The starting design is an antibody Fv that sits against a DUF5675 domain-containing protein, using loops from both its heavy and light chains.

Target: MKSFKLLRVSYIYDGTFGVLLDENTPFCLTLERPWLNNEVGKSCIPTGIYICRRVKSPKFGITFEVTDVHGRTHILFHKGNLKDDSHGCIILGEQYEPLNGQNGVLSSGKAFTEFMSRLEGINTLRLTITEV

Starting design: VH: QVQLVQSGAEVKKPGASVKVSCKASGYTSTKGDTNWMRQAPGQGLEWMGWINPYGDETKYADKFQGRVTFTLDTSISTAYMELSRLRSDDTAVYYCARSGRFKNWLRYWGQGTLVTVSS VL: DVVMTQSPLSLPVTLGQPASISCRSSQSSLNSNGNIYVHWYLQKPGQSPQLLIYKTSNRASGVPDRFSGSGSGTDFTLKISRVEAEDVGVYYCMQGFNGRYTFGQGTKLEIK

Residues are numbered sequentially along each chain. Heavy CDR-H2 lies against target Tyr11, Ile12 and Pro34 to Asn37, while CDR-H3 reaches target Trp35, Thr47 and Glu131. The light chain meets the target loops around Asn37 and His70. All structures and outcomes here come from computer predictions of the interface, not from measurements.

What does heavy E57M + light R100N do?

It is predicted to diminish binding greatly, so the starting design remains the parent. Heavy Glu57 in CDR-H2 rests against target Leu36, and light Arg100 in CDR-L3 grazes target Asn37. The variant cannot be placed reliably, leaving the cause unclear.

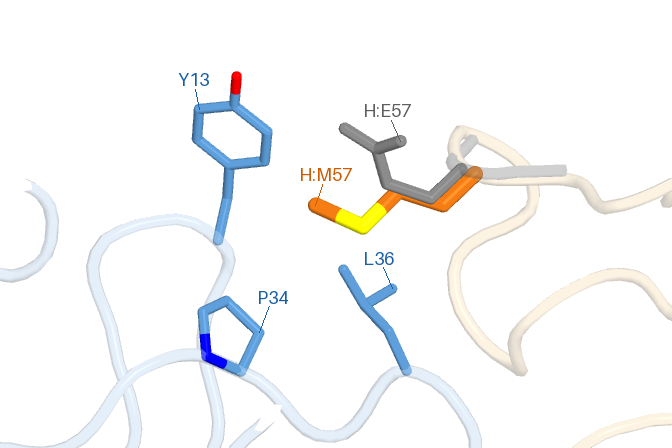
Heavy E57M near target Tyr13, Pro34 and Leu36, with the old side chain gray, the new one orange and target residues blue. Dashes in these pictures mark polar contacts in a single prediction; a bond that most other predictions lack is treated as absent in the text.

How does heavy Y54N + N104T fare?

This variant is expected to enhance affinity and becomes the parent. In CDR-H2, Asn54 gives up the tyrosine's broad packing and only brushes target Tyr11 and Ile12. In CDR-H3, Thr104 stays against target Trp35 but loses a hydrogen bond to target Asn37. These losses do not explain the gain.

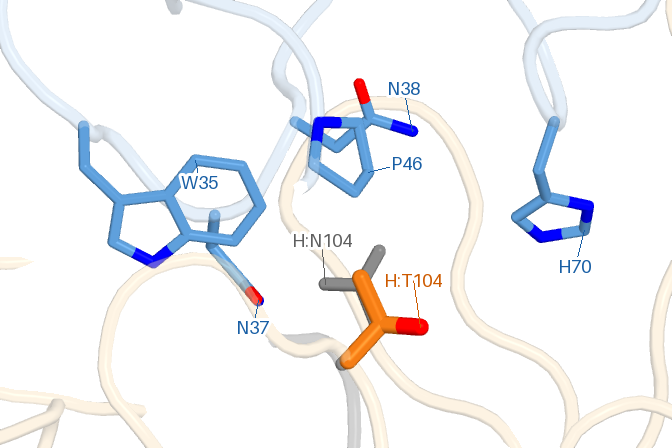
Heavy N104T near target Trp35, Asn37, Pro46 and His70.

What follows from heavy E57Y + light Y101H?

The result is more likely to bind, by the model, and both changes carry forward. Where glutamate meets only target Leu36, heavy Tyr57 also covers target Tyr13 and Pro34 and hydrogen-bonds to the Tyr13 backbone. A ring with a polar tip plausibly suits this patch. Light His101 in CDR-L3 drops a hydrogen bond to target Asn37, while heavy Asp33 gains one.

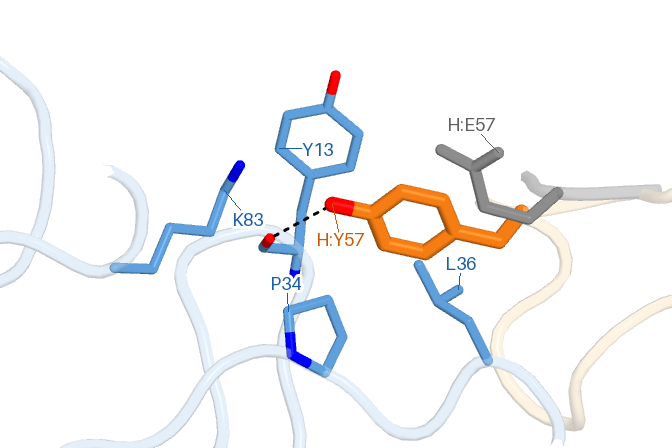
Heavy E57Y beside target Tyr13, Pro34 and Leu36.

How does heavy D56K + light N33D compare?

It is expected to reduce affinity, and the parent stays. Heavy position 56 lies against target Tyr13 either way. In CDR-L1, light Asn33 hydrogen-bonds to the backbone of target Val69 and Arg72, whereas aspartate loses those bonds and sits near target Asp68, where like charges probably repel.

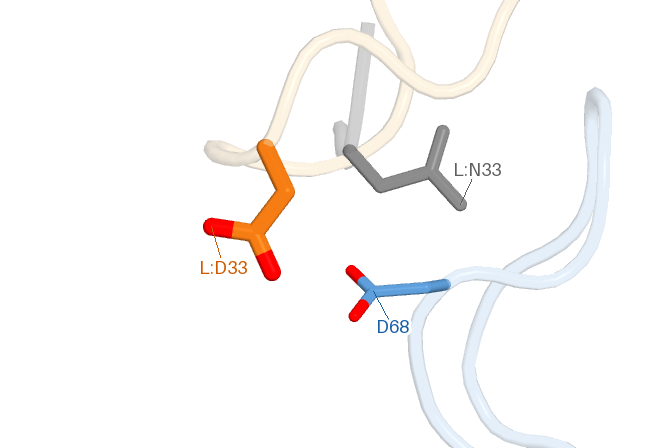
Light N33D near target Asp68, with the old binder laid onto the new pose.

What about heavy Y57F + F102L?

Predicted binding diminishes sharply, and no dependable pose emerges. Heavy position 57 loses its hydroxyl, while CDR-H3 loses the Phe102 ring nestled among target Arg8, Tyr11, Trp35, Cys44, Thr47 and Glu131. Leucine may fill that pocket poorly, but this pair cannot separate the effects.

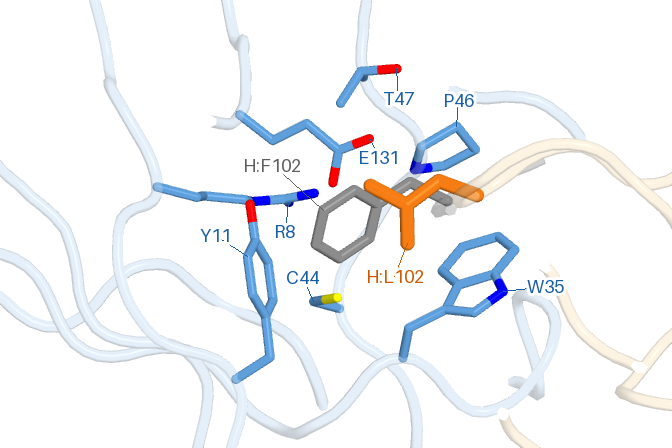
Heavy F102L among target Arg8, Tyr11, Trp35 and Thr47.

What is the effect of light I36S + Y37Q?

Expected affinity is about the same, so the parent is kept. In CDR-L1, position 36 only skims target His70 with either residue. Light Gln37 keeps the tyrosine's packing against that histidine and adds a backbone hydrogen bond, with no evident net benefit.

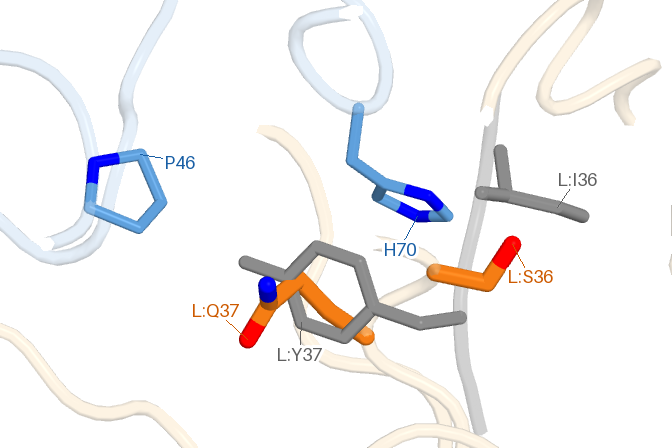
Light I36S + Y37Q near target Pro46 and His70, with the old binder laid onto the new pose.

Where does heavy Y57F + light N98F lead?

This variant is less likely to bind, by the model. Both phenylalanines preserve packing, but heavy 57 loses its hydrogen bond to the target Tyr13 backbone, and light 98 in CDR-L3 loses its bond to the target Val40 backbone. Either missing polar group could be responsible.

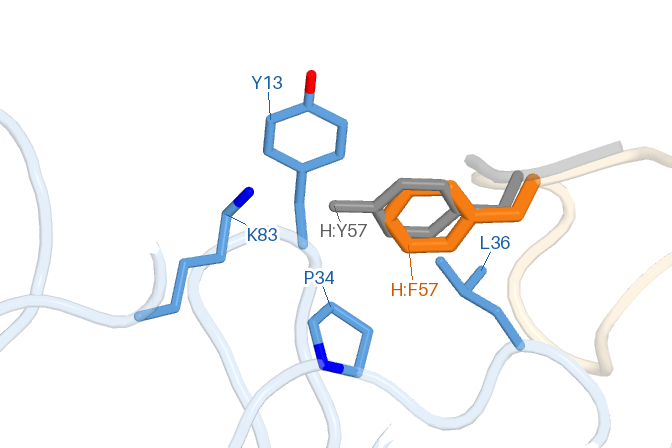
Heavy Y57F beside target Tyr13, Pro34 and Leu36.

What happens with heavy F102Q + light S32T?

The pair is expected to reduce affinity severely, and its placement is uncertain. Light Ser32 in CDR-L1 hardly reaches target Thr73, so the likelier cause is a flexible, polar glutamine replacing the heavy-chain ring beside target Tyr11 and Trp35.

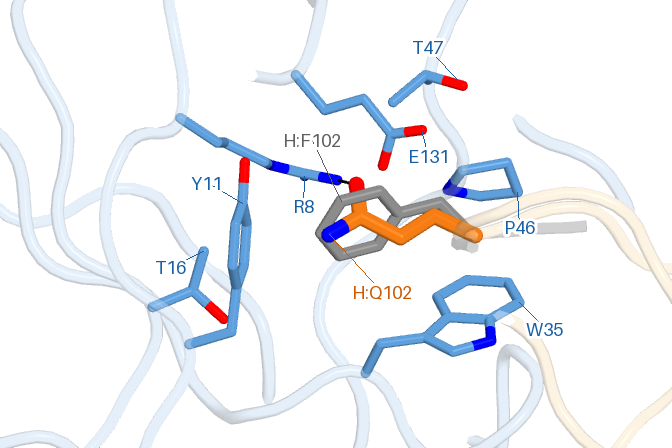
Heavy F102Q among target Arg8, Tyr11, Trp35 and Glu131.

And with heavy F102T + K103R?

The model makes binding far less likely and gives no trustworthy pose. Threonine is probably too small for the space heavy Phe102 occupies. Arginine may also disturb the hydrogen bond that heavy Lys103 makes to target Thr47.

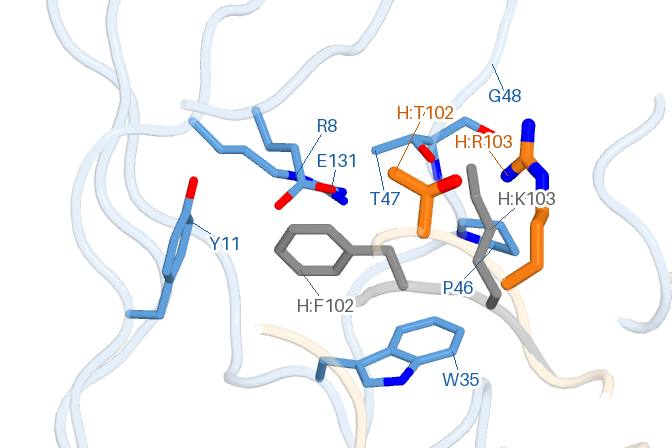
Heavy F102T + K103R near target Trp35, Thr47 and Glu131, with the variant laid onto the earlier design's pose.

How does heavy K103H + light G99S turn out?

It is predicted to diminish binding. Light Ser99 in CDR-L3 keeps the backbone bond to target Asn37 and adds packing and a hydrogen bond with target Glu39. Heavy His103, shorter than lysine, loses the bond to target Thr47, which may outweigh those additions.

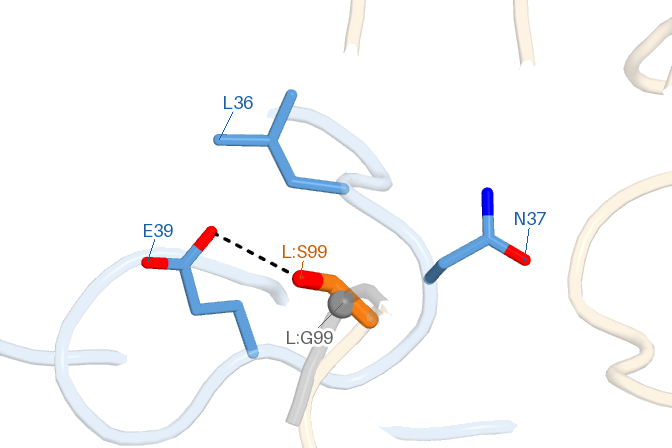
Light G99S near target Leu36, Asn37 and Glu39.

What comes of heavy N54D + light N31R?

Expected affinity falls steeply. In the parent, heavy Asn54 hydrogen-bonds to the target Tyr11 backbone, and the backbone of light Asn31 bonds to target Thr73. Neither replacement holds a stable contact, and heavy Tyr57 loses its bond to target Tyr13. Aspartate's lack of an amide donor may contribute.

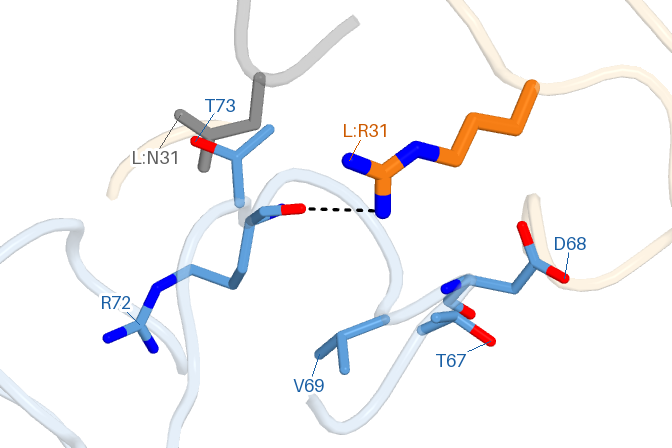
Light N31R near target Asp68, Arg72 and Thr73, with the old binder laid onto the new pose.

What does heavy F102L + light S29R do?

It is much less likely to bind, by the model, and has no reliable pose. Light Ser29 in CDR-L1 makes no lasting target contact. Leucine at heavy 102 now fares badly alongside different changes, suggesting that hydrophobicity alone cannot replace the ring.

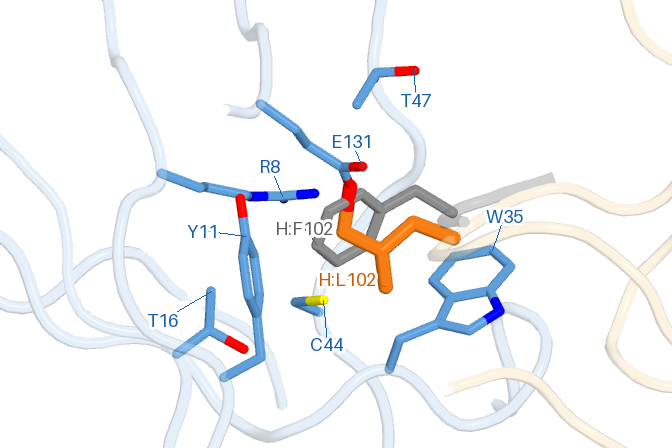
Heavy F102L among target Tyr11, Thr16, Trp35 and Cys44.

How does heavy Y57E + T104P compare?

These changes are predicted to diminish binding greatly. Heavy Glu57 retains only target Leu36, giving up Tyr13 and Pro34. Heavy Pro104 still meets target Trp35, but proline may constrain the loop, and neighboring heavy Lys103 loses its bond to target Thr47.

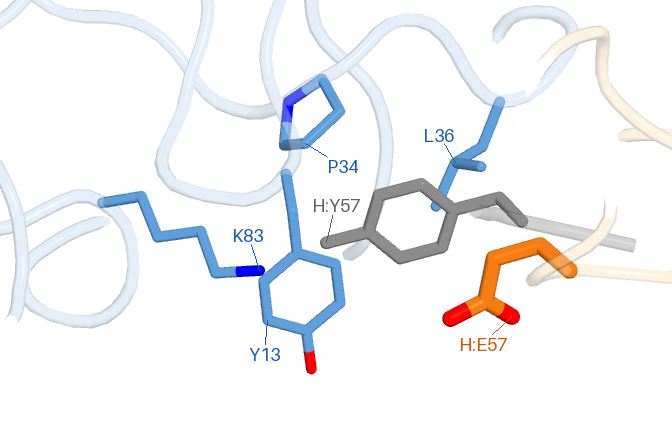
Heavy Y57E beside target Tyr13, Pro34 and Leu36.

What about heavy T104I + light G96L?

The pair is predicted to boost binding and becomes the parent. Heavy Ile104 extends threonine's contact with target Trp35 to Pro46 and His70. In CDR-L3, where glycine has no stable contact, light Leu96 lies against target Asn37 and bonds through its backbone to target His70. Heavy Phe102 also regains a backbone bond to target Thr47. Larger nonpolar side chains probably fill spare room, though neither change can be credited alone.

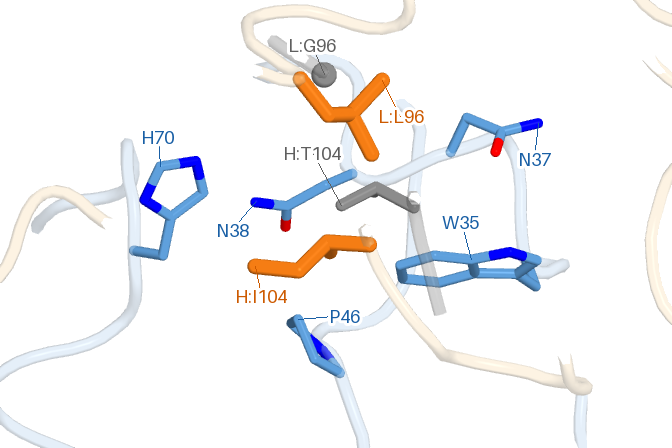
Heavy T104I + light G96L among target Trp35, Asn37, Pro46 and His70.

What follows from heavy I104Q + light Q95Y?

This variant is expected to reduce affinity. Heavy Gln104 keeps target Trp35 and Pro46 but loses His70, and the backbone bond from heavy Phe102 to target Thr47 disappears. Light position 95 in CDR-L3 touches target His70 either way. Glutamine may fit less snugly than isoleucine, though tyrosine's bulk could also matter.

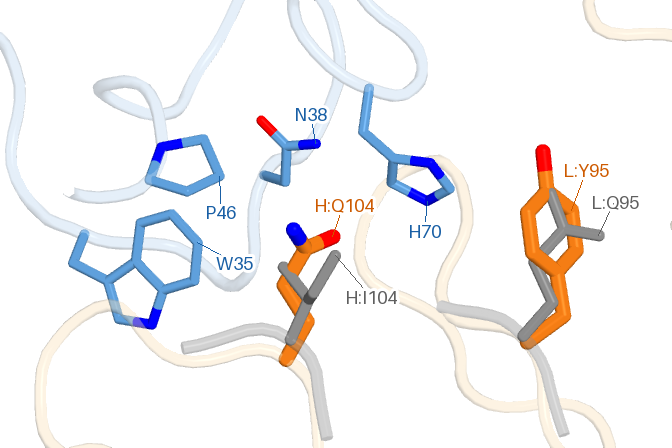
Heavy I104Q + light Q95Y near target Trp35, Pro46 and His70.

How does heavy S29T + light S32Y fare?

Predicted binding is essentially unchanged, and the parent stays. Heavy position 29 in CDR-H1 has no persistent contact before or after. Light Tyr32 trades a glancing touch on target Thr73 for packing against Gly71 and Arg72, perhaps offset by light Gln95 leaving target His70.

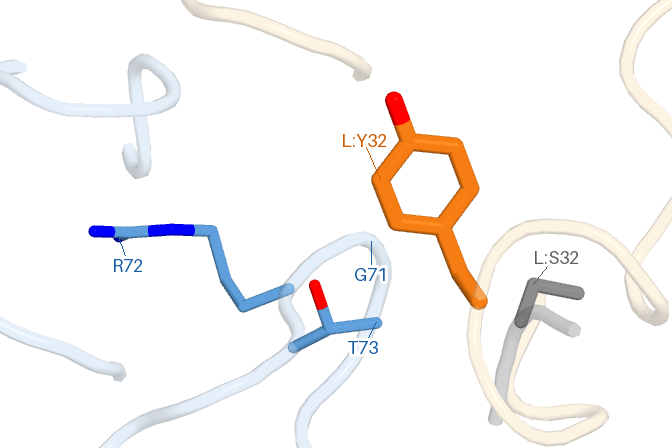
Light S32Y near target Gly71, Arg72 and Thr73.

What happens with heavy F102E + light F97T?

Binding becomes far less likely, by the model. Heavy Glu102 loses the pocket and merely brushes target Thr47, plausibly because a negative charge is costly to bury near target Glu131. Heavy Tyr57 also leaves target Tyr13. Light Thr97 in CDR-L3 exchanges packing against target Gly71 for a hydrogen bond to target His70.

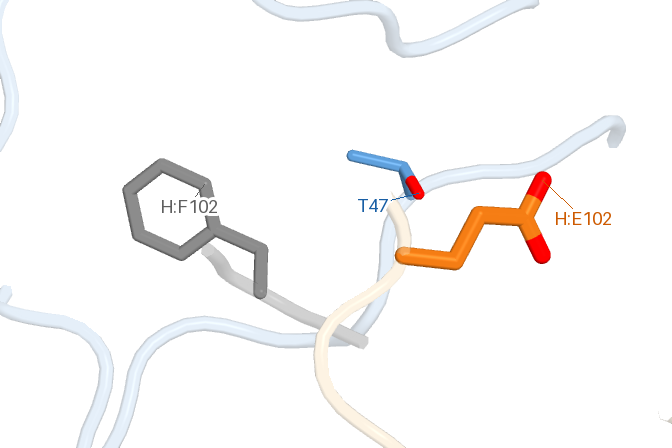
Heavy F102E near target Thr47, with the old binder laid onto the new pose.

The best design overall carries heavy Y54N + E57Y + N104I and light G96L + Y101H. Together these are expected to enhance affinity greatly over the start, and the interface is predicted with confidence.

Final design: VH: QVQLVQSGAEVKKPGASVKVSCKASGYTSTKGDTNWMRQAPGQGLEWMGWINPNGDYTKYADKFQGRVTFTLDTSISTAYMELSRLRSDDTAVYYCARSGRFKIWLRYWGQGTLVTVSS VL: DVVMTQSPLSLPVTLGQPASISCRSSQSSLNSNGNIYVHWYLQKPGQSPQLLIYKTSNRASGVPDRFSGSGSGTDFTLKISRVEAEDVGVYYCMQLFNGRHTFGQGTKLEIK

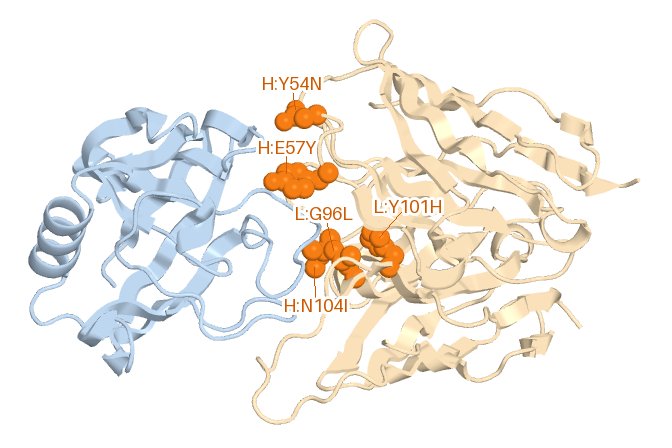
The whole final complex, with the target pale blue, the binder pale orange and side chains that differ from the start as orange spheres.

For this target, the predictions favor phenylalanine at heavy 102, in the pocket by target Tyr11 and Trp35, and tyrosine at heavy 57, offering both a ring and a hydrogen bond to target Tyr13. They also favor nonpolar bulk at heavy 104 and light 96, as isoleucine and leucine, against target Trp35, Asn37 and His70. Polar support appears to come from heavy Asn54 and light Asn98 bonding to the target backbone, and from heavy Lys103 reaching target Thr47.

Since the changes come in pairs, these individual preferences are inferences. They argue against aliphatic, polar or charged replacements at heavy 102, removing the ring or hydroxyl at heavy 57, and placing an acidic side chain near target Asp68. Extra contacts from light 32 or 37 bring no clear predicted gain.